# Design review: a minibinder for cytochrome c553

The target is cytochrome c553 from Mycobacteriaceae, possibly a single domain of it: MTAPSYSAVHARVQNARGRARRHACIDCGRPARQWSYDHADPAELVDARGMEYSTDPTHYDPRCNPCHRAFDSAYRKQGIPRLHALAAELEPQIRAAIAARKEARKASDVLAVEYWDDELERLSAPLRNDPRAERTA

The starting design is a 74-residue minibinder: MSILDELKEQFDAYAGNFFKEFDQILENNIREKLNGETDLSDEKIEQVIKNHEASRARHAAMFERLFEKIFGKQ

A model of the two together, with the target as the first chain:
């Protein structure tokens, strides 16, 4: 079974919750125009055009078009879709390395501990070296 | 500090940068109202603020769940 398309999910939200235009924009109070994905689903999907979405109708808020664009821009500017992609790619490797280091520590195998420390540094570098994560004060 | 603690600080930085931009959206919309661009009631403004706070809480929970998905116990 394939995941529903972006359009199919928006139709499901409308069927479950009515048309967005019957609600005030969550950000500004003007009439909404669209059901806007809230970007808060850890299981978010990305369609072929690069549009982030969720299959869960509770992750949609009513927004007018300017606020919808501003919100999506804020999300994408900070690199959160890249963080999702890196997390999915790196997770099995990081977990395996942590487990191997734990076993090396139990065995008092100092060289193996050093090896897995180096591996964890290498695996974690893409997350630490993201320029957007380095902007905090 | 463990490597997991360092990675958590990086995730918190992502969240902080997003929240800075997200809060700017609220501030801009309130500024437009106060500059006379709309005639929203105090009750509408209060609801917009409450909605923002609820959305902020959902995003904070999402960042925590994402970190736990990658580095936490299964």
């Amino acid at each position: 079974m394939t995941a529903p398309s972006y359009s199919a999910v928006h139709a499901r939200v409308q069927n479950a919750r009515g048309r967005a235009r019957r609600h005030a924009c969550i950000d500004c109070g003007r009439p909404a125009r669209q059901w806007s994905y809230d970007h808060a689903d850890p299981a978010e999907l990305v369609d072929a055009r690069g549009m982030e979405y969720s299959t869960d109708p509770t992750h949609y808020d009513p927004r007018c078009n300017p606020c919808h664009r501003a919100f999506d821009s804020a999300y994408r500017k900070q690199g959160i879709p890249r963080l999702h992609a890196l997390a999915a790619e790196l997770e099995p490797q990081i977990r395996a390395a942590i487990a191997a280091r734990k076993e090396a520590r139990k065995a008092s195998d100092v060289l193996a501990v050093e090896y897995w420390d180096d591996e964890l540094e290498r695996l974690s570098a893409p997350l630490r070296n993201d320029p957007r994560a380095e902007r905090t004060a | 500090m463990s490597i997991l603690d360092e990675l958590k600080e990086q995730f918190d930085a992502y969240a902080g940068n997003f929240f800075k931009e997200f809060d700017q959206i609220l501030e801009n919309n309130i500024r437009e109202k106060l500059n006379g661009e709309t005639d929203l009631s105090d009750e509408k403004i209060e609801q917009v603020i409450k909605n923002h706070e609820a959305s902020r809480a959902r995003h904070a929970a999402m960042f925590e769940r994402l970190f736990e998905k990658i580095f936490g116990k299964q």

The binder starts with two helices laid across the site. The first runs from target L120 and L127, past L83, I80 and F71, to the loop holding D27 and C28. The second returns past target I26, the acidic pair D38 and D61, and A40 to reach H84 and R95.

All structures are computed, and each effect comes from comparing modelled interfaces, with nothing measured. Every variant makes one swap in the reference, the best design so far.

## 1. N17->M

Swapping N17->M on the first helix is expected to hurt. Methionine keeps asparagine's contact with target Q78 and reaches R132, while binder R65 leaves target P42. These polar neighbours may offer a greasy side chain little.

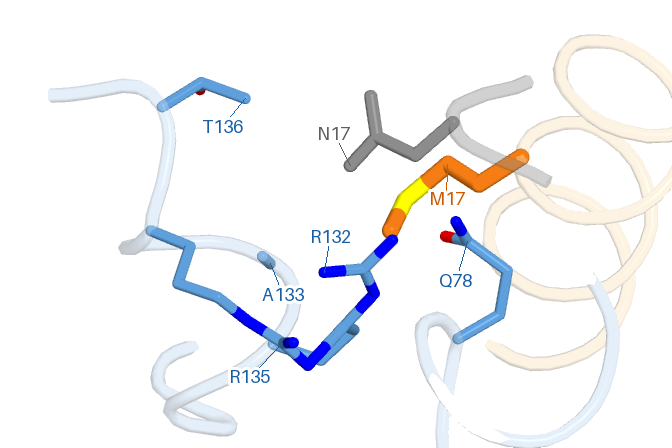
N17->M near target Q78 and R132, with the old side chain gray, the new one orange and target residues blue. These views use one predicted model apiece and draw its polar contacts as dashes; the description keeps to bonds found in a majority of the models.

## 2. L66->E

On the second helix, L66->E is predicted to be advantageous and becomes the reference. Leucine rests against target L83 and H84; glutamate lies against I80 and hydrogen bonds to H84. Giving the histidine a polar partner plausibly helps, although the pose also shifts, bringing binder E6 into a salt bridge with target R101.

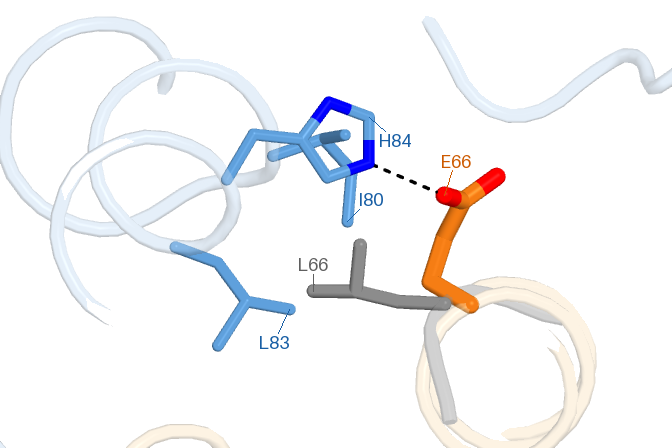
L66->E with target I80, L83 and H84.

## 3. V48->T

With V48->T, the design is much less likely to bind, by the model. Both side chains meet target I26 from the second helix, and they are similar in shape. Threonine's hydroxyl may be poorly accommodated beside that hydrophobic partner. Farther off, binder L7, Q10 and F11 lose contacts.

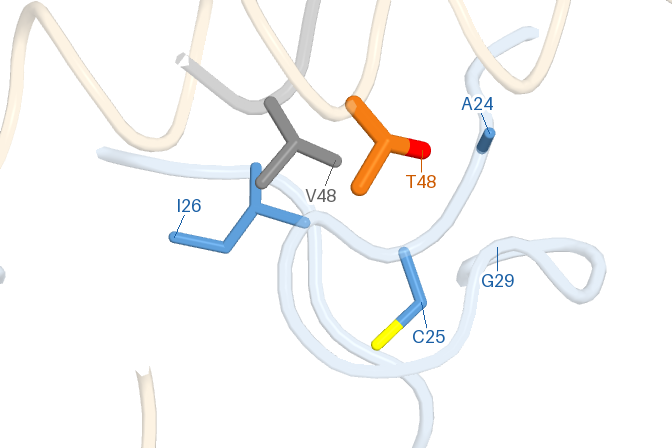
V48->T beside target I26.

## 4. D12->L

The first-helix swap D12->L is predicted to be severely damaging. Neither residue has a steady target partner, so local contacts do not explain this. The binder shifts, and its E6 loses the salt bridge to target R101.

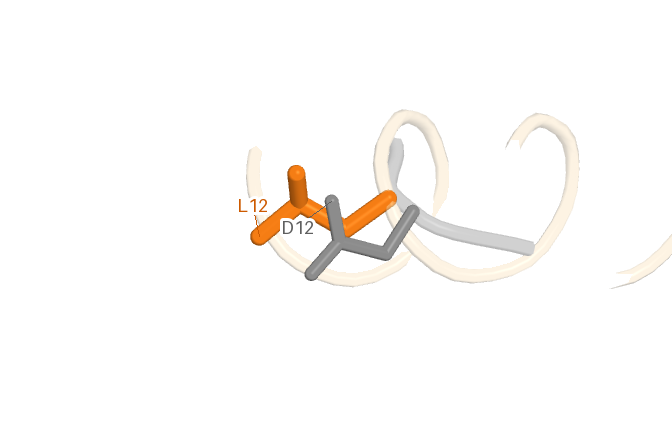
D12->L, with no target residue close enough to draw.

## 5. L4->V

Near the start of the first helix, L4->V is predicted to be tolerated, with no gain. Leucine only grazes target R95, and valine makes no lasting contact, so little seems to be given up. The reference keeps L4.

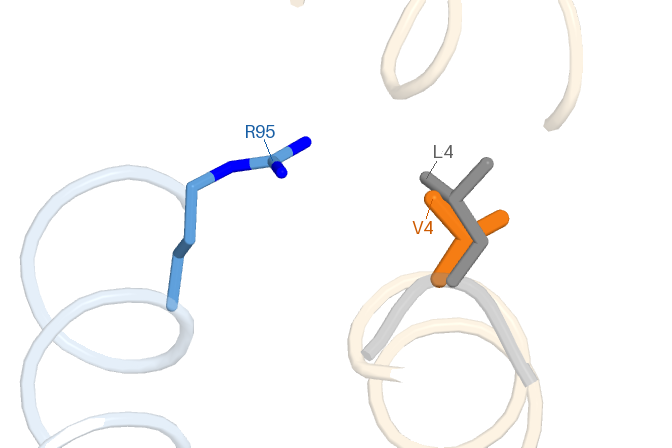
L4->V near target R95.

## 6. H59->R

H59->R, on the second helix, is expected to hurt badly. Histidine hydrogen bonds to the backbone of target D38 while nestling against D38, A40 and F71. Arginine keeps the bond but loses the packing, suggesting that the compact ring's fit matters too.

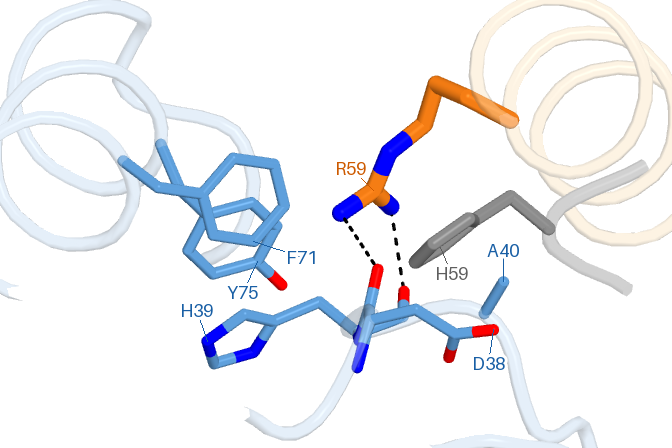
H59->R with target D38, A40 and F71.

## 7. L7->V

Shortening the first-helix side chain with L7->V makes binding far less likely, by the model. Leucine sits among target E91, I94, R95 and I98, whereas valine meets S124 and L127. Binder Y14 also loses hydrogen bonds to the target. Valine's shorter reach and weaker helix preference could both contribute.

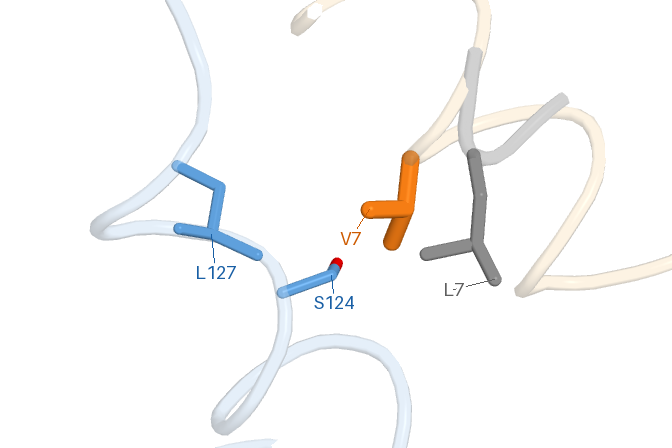
L7->V with target S124 and L127.

## 8. F18->Q

F18->Q is predicted to be highly damaging. From the middle of the first helix, phenylalanine presses against target Y75 and Q78. Glutamine hardly reaches either, and the pose moves. A flexible amide is probably a poor substitute for the ring's broad nonpolar face.

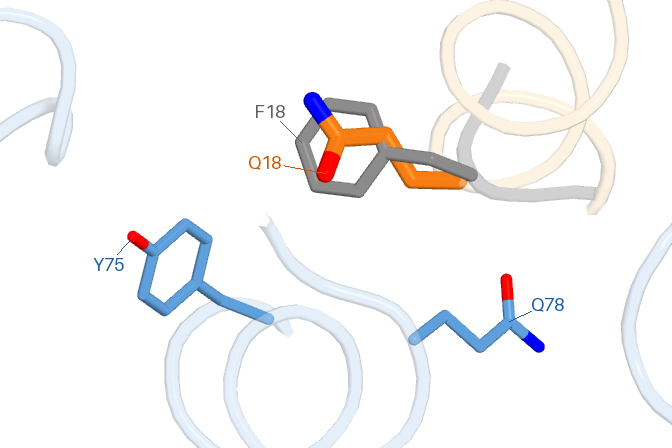
F18->Q near target Y75 and Q78.

## 9. M1->L

At the binder's N-terminus, M1->L is expected to hurt considerably. Methionine only brushes target K102, and leucine has no steady partner. The pose changes and binder I3 and E6 leave target I98, but the faint contact at the swapped position does not account for so large an effect.

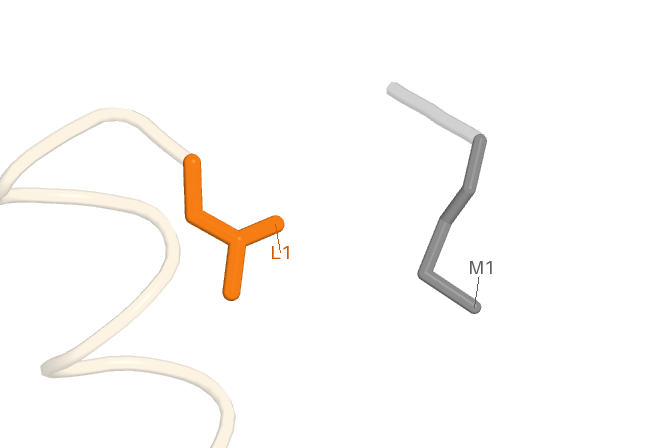
M1->L, with no target residue within drawing range.

## 10. F22->Y

Adding a hydroxyl through F22->Y leaves the design less likely to bind, by the model. Either ring leans from the first helix onto target F71. Tyrosine gains no hydrogen bond to the target, so its extra polarity may go unrewarded as the binder repositions.

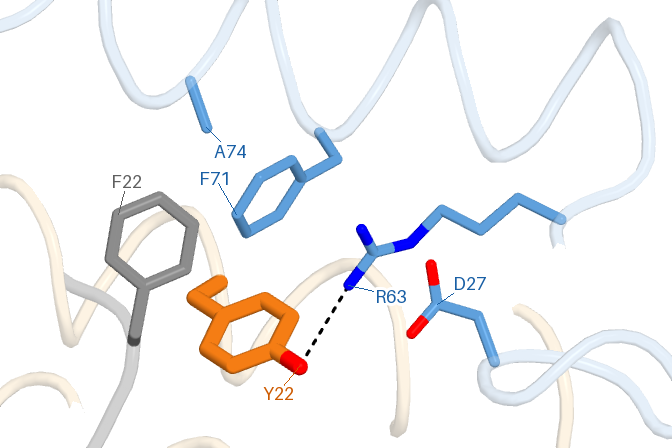
F22->Y with target F71 and nearby D27, R63 and A74.

## 11. M62->F

A large drop in predicted binding follows M62->F, on the second helix. Methionine fits against target A40, Y75 and I80. Phenylalanine keeps A40 but trades the others for D41, P42 and H84 in a shifted pose. The rigid ring may be unable to settle where the flexible chain does.

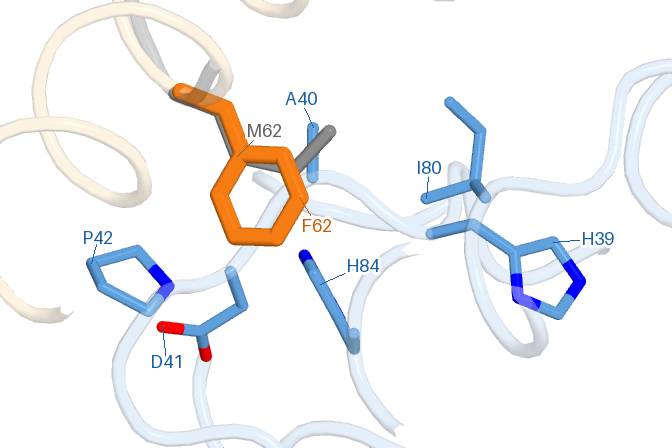
M62->F among target A40, D41, P42, I80 and H84.

## 12. N29->R

N29->R, late in the first helix, is predicted to be damaging. Asparagine skims target I26, D27 and C28. Arginine lies against C28 and hydrogen bonds to its backbone, while binder N17 loses target D130. The added bond brings no net benefit, perhaps because a long, charged side chain is costly to hold here.

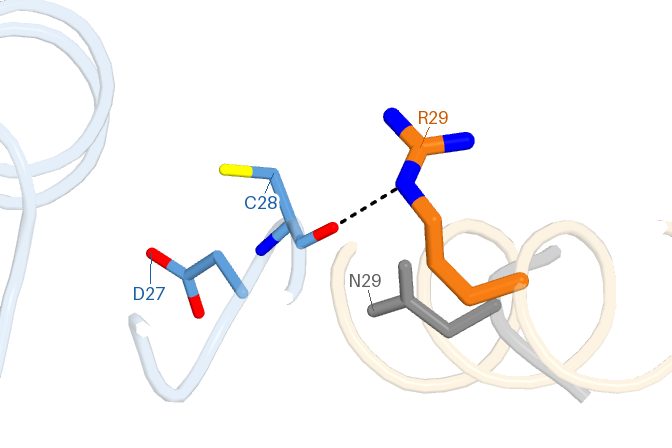
N29->R beside target D27 and C28.

## 13. I25->N

The first-helix swap I25->N is expected to help, and the reference now carries it along with E66. Both side chains contact target D27, and an amide is plausibly a better neighbour for that acid than a hydrocarbon. The pose changes too: binder Q10 gains a hydrogen bond to the backbone of target L127, and binder I3 moves from target I98 to I94. The benefit may therefore be partly indirect.

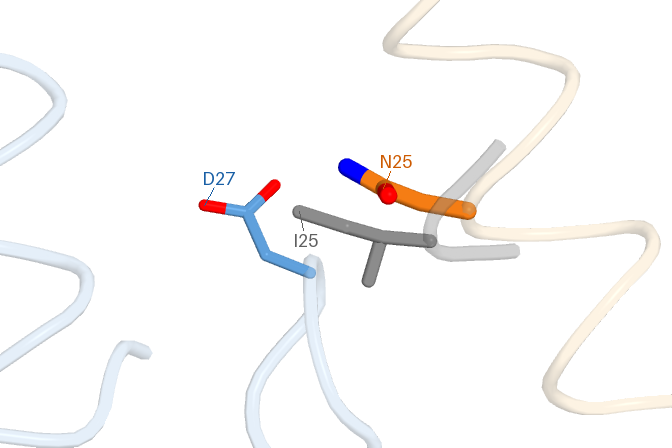
I25->N beside target D27.

## 14. N29->Q

N29->Q is predicted to be tolerated, but no better, so N29 stays. Asparagine lightly touches the target loop from C25 to G29. The longer glutamine rests on C28 and hydrogen bonds to the backbones of I26, D27 and G29. Binder Q10 meanwhile loses its bond to target L127, which may offset those additions.

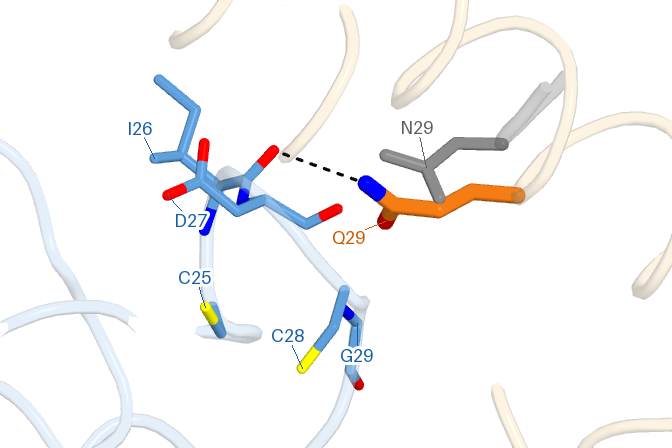
N29->Q along the target loop from C25 to G29.

## 15. K44->D

Reversing a second-helix charge with K44->D is expected to hurt. Lysine just reaches target R22 and A24, while aspartate holds no contact and forms no salt bridge with the arginine. The cost may lie in the altered pose, which separates binder Q10 from target L127.

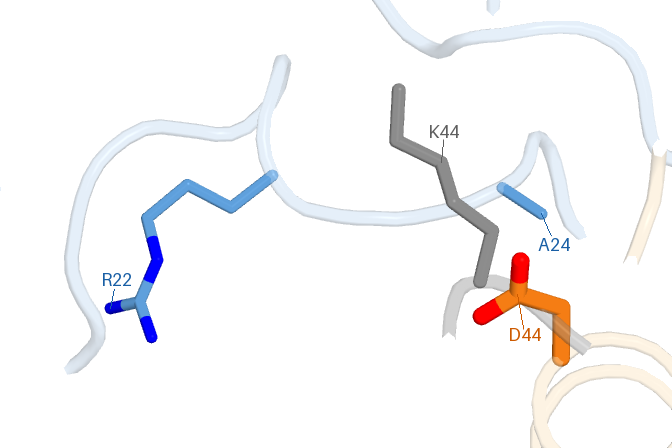
K44->D near target R22 and A24.

## 16. I3->V

With I3->V, the design is about as likely to bind as the reference, by the model, and I3 is retained. At this end of the first helix, valine keeps target I94 and S124 but gives up L120. A smaller hydrophobic side chain appears sufficient.

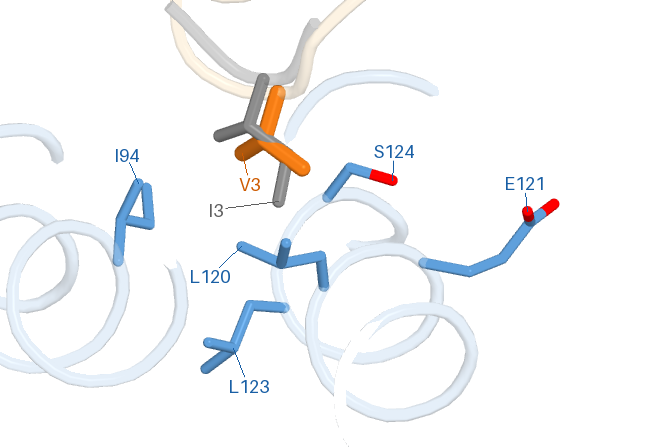
I3->V with target I94, L120 and S124.

## 17. K73->R

In the binder's C-terminal tail, K73->R is expected neither to help nor to hurt. The charge is preserved and neither side chain holds a target contact, which fits a neutral result. The reference is unchanged.

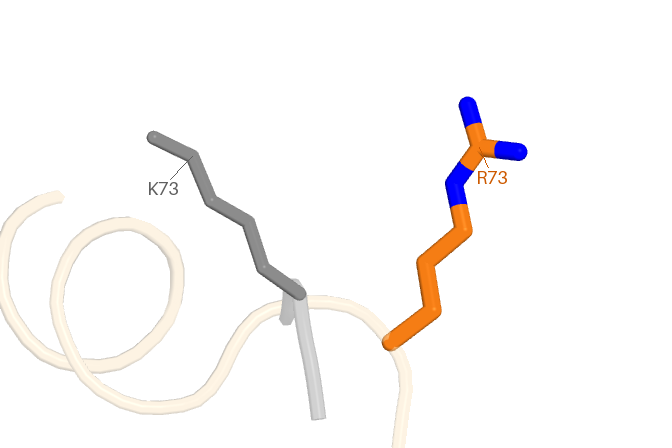
K73->R, with no target residue near enough to show.

## 18. M62->V

M62->V is predicted to be very damaging. Methionine now contacts target A40; valine touches both A40 and I80, but the pose shifts and binder F11 loses I80. Since phenylalanine also fares poorly here, methionine's unbranched, adaptable shape seems to matter more than hydrophobicity alone.

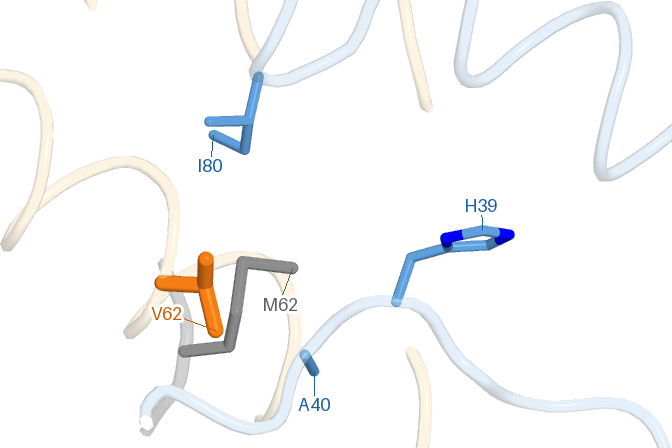
M62->V with target H39, A40 and I80.

## 19. F22->V

F22->V makes the design much less likely to bind, by the model. In this reference, phenylalanine rests on target I26. Valine loses that contact and scarcely meets D27 as the binder moves. Together with the tyrosine variant, this suggests a preference for a large, wholly nonpolar ring.

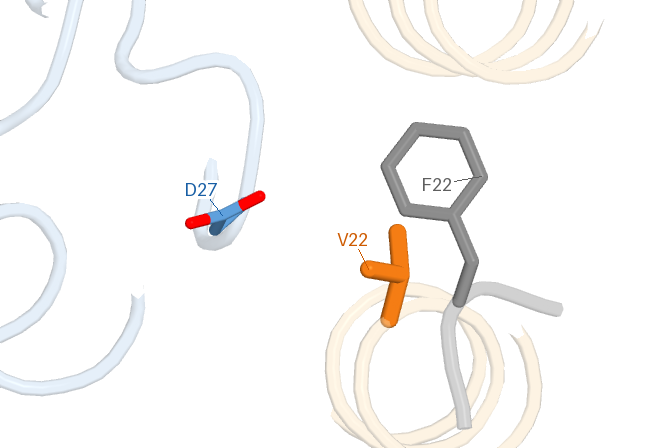
F22->V near target D27.

## The final design

The best design overall is variant 13, combining L66->E and I25->N. Its modelled interface is confident, and it is far more likely to bind than the start, by the model.

Final sequence: MSILDELKEQFDAYAGNFFKEFDQNLENNIREKLNGETDLSDEKIEQVIKNHEASRARHAAMFEREFEKIFGKQ

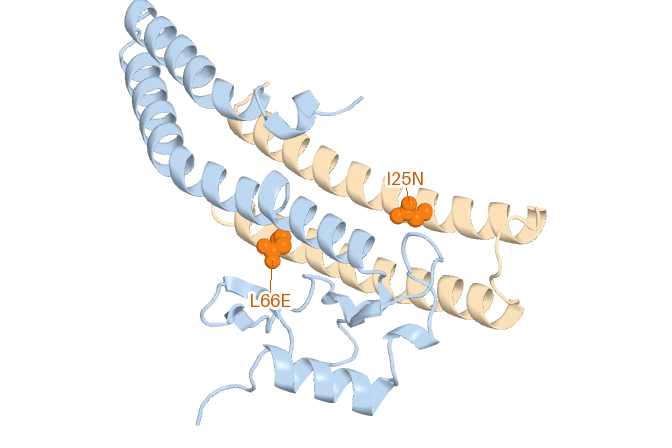
The final complex, with the target pale blue, the binder pale orange and the side chains that differ from the start as orange spheres.

## What this target wants

The predictions favor polar partners at particular spots: binder E66 hydrogen bonding to target H84, and binder N25 beside target D27. Binder H59 is preferred over arginine at target D38, where it both packs and bonds to the backbone. Binder R58 bridges target D38 and D61, and binder F11, Y14 and F63 cover target I80, though none of these is tested by a swap.

Elsewhere the predictions favor nonpolar side chains of specific shape: binder L7 at target L127, F18 at F71, F22 at I26 and the flexible M62 at A40. Valine is also preferred to threonine at binder position 48. There is some latitude for conservative swaps at binder positions 3, 4, 29 and 73.

The modelled results argue against shrinking L7 or F22, adding polarity at F18, F22 or V48, and putting a ring or branched side chain at position 62. They also disfavor methionine at 17, arginine at 29 and aspartate at 44. Extra contacts alone do not ensure a predicted gain, and residues with little or no target contact, such as binder M1 and D12, are not necessarily free to change.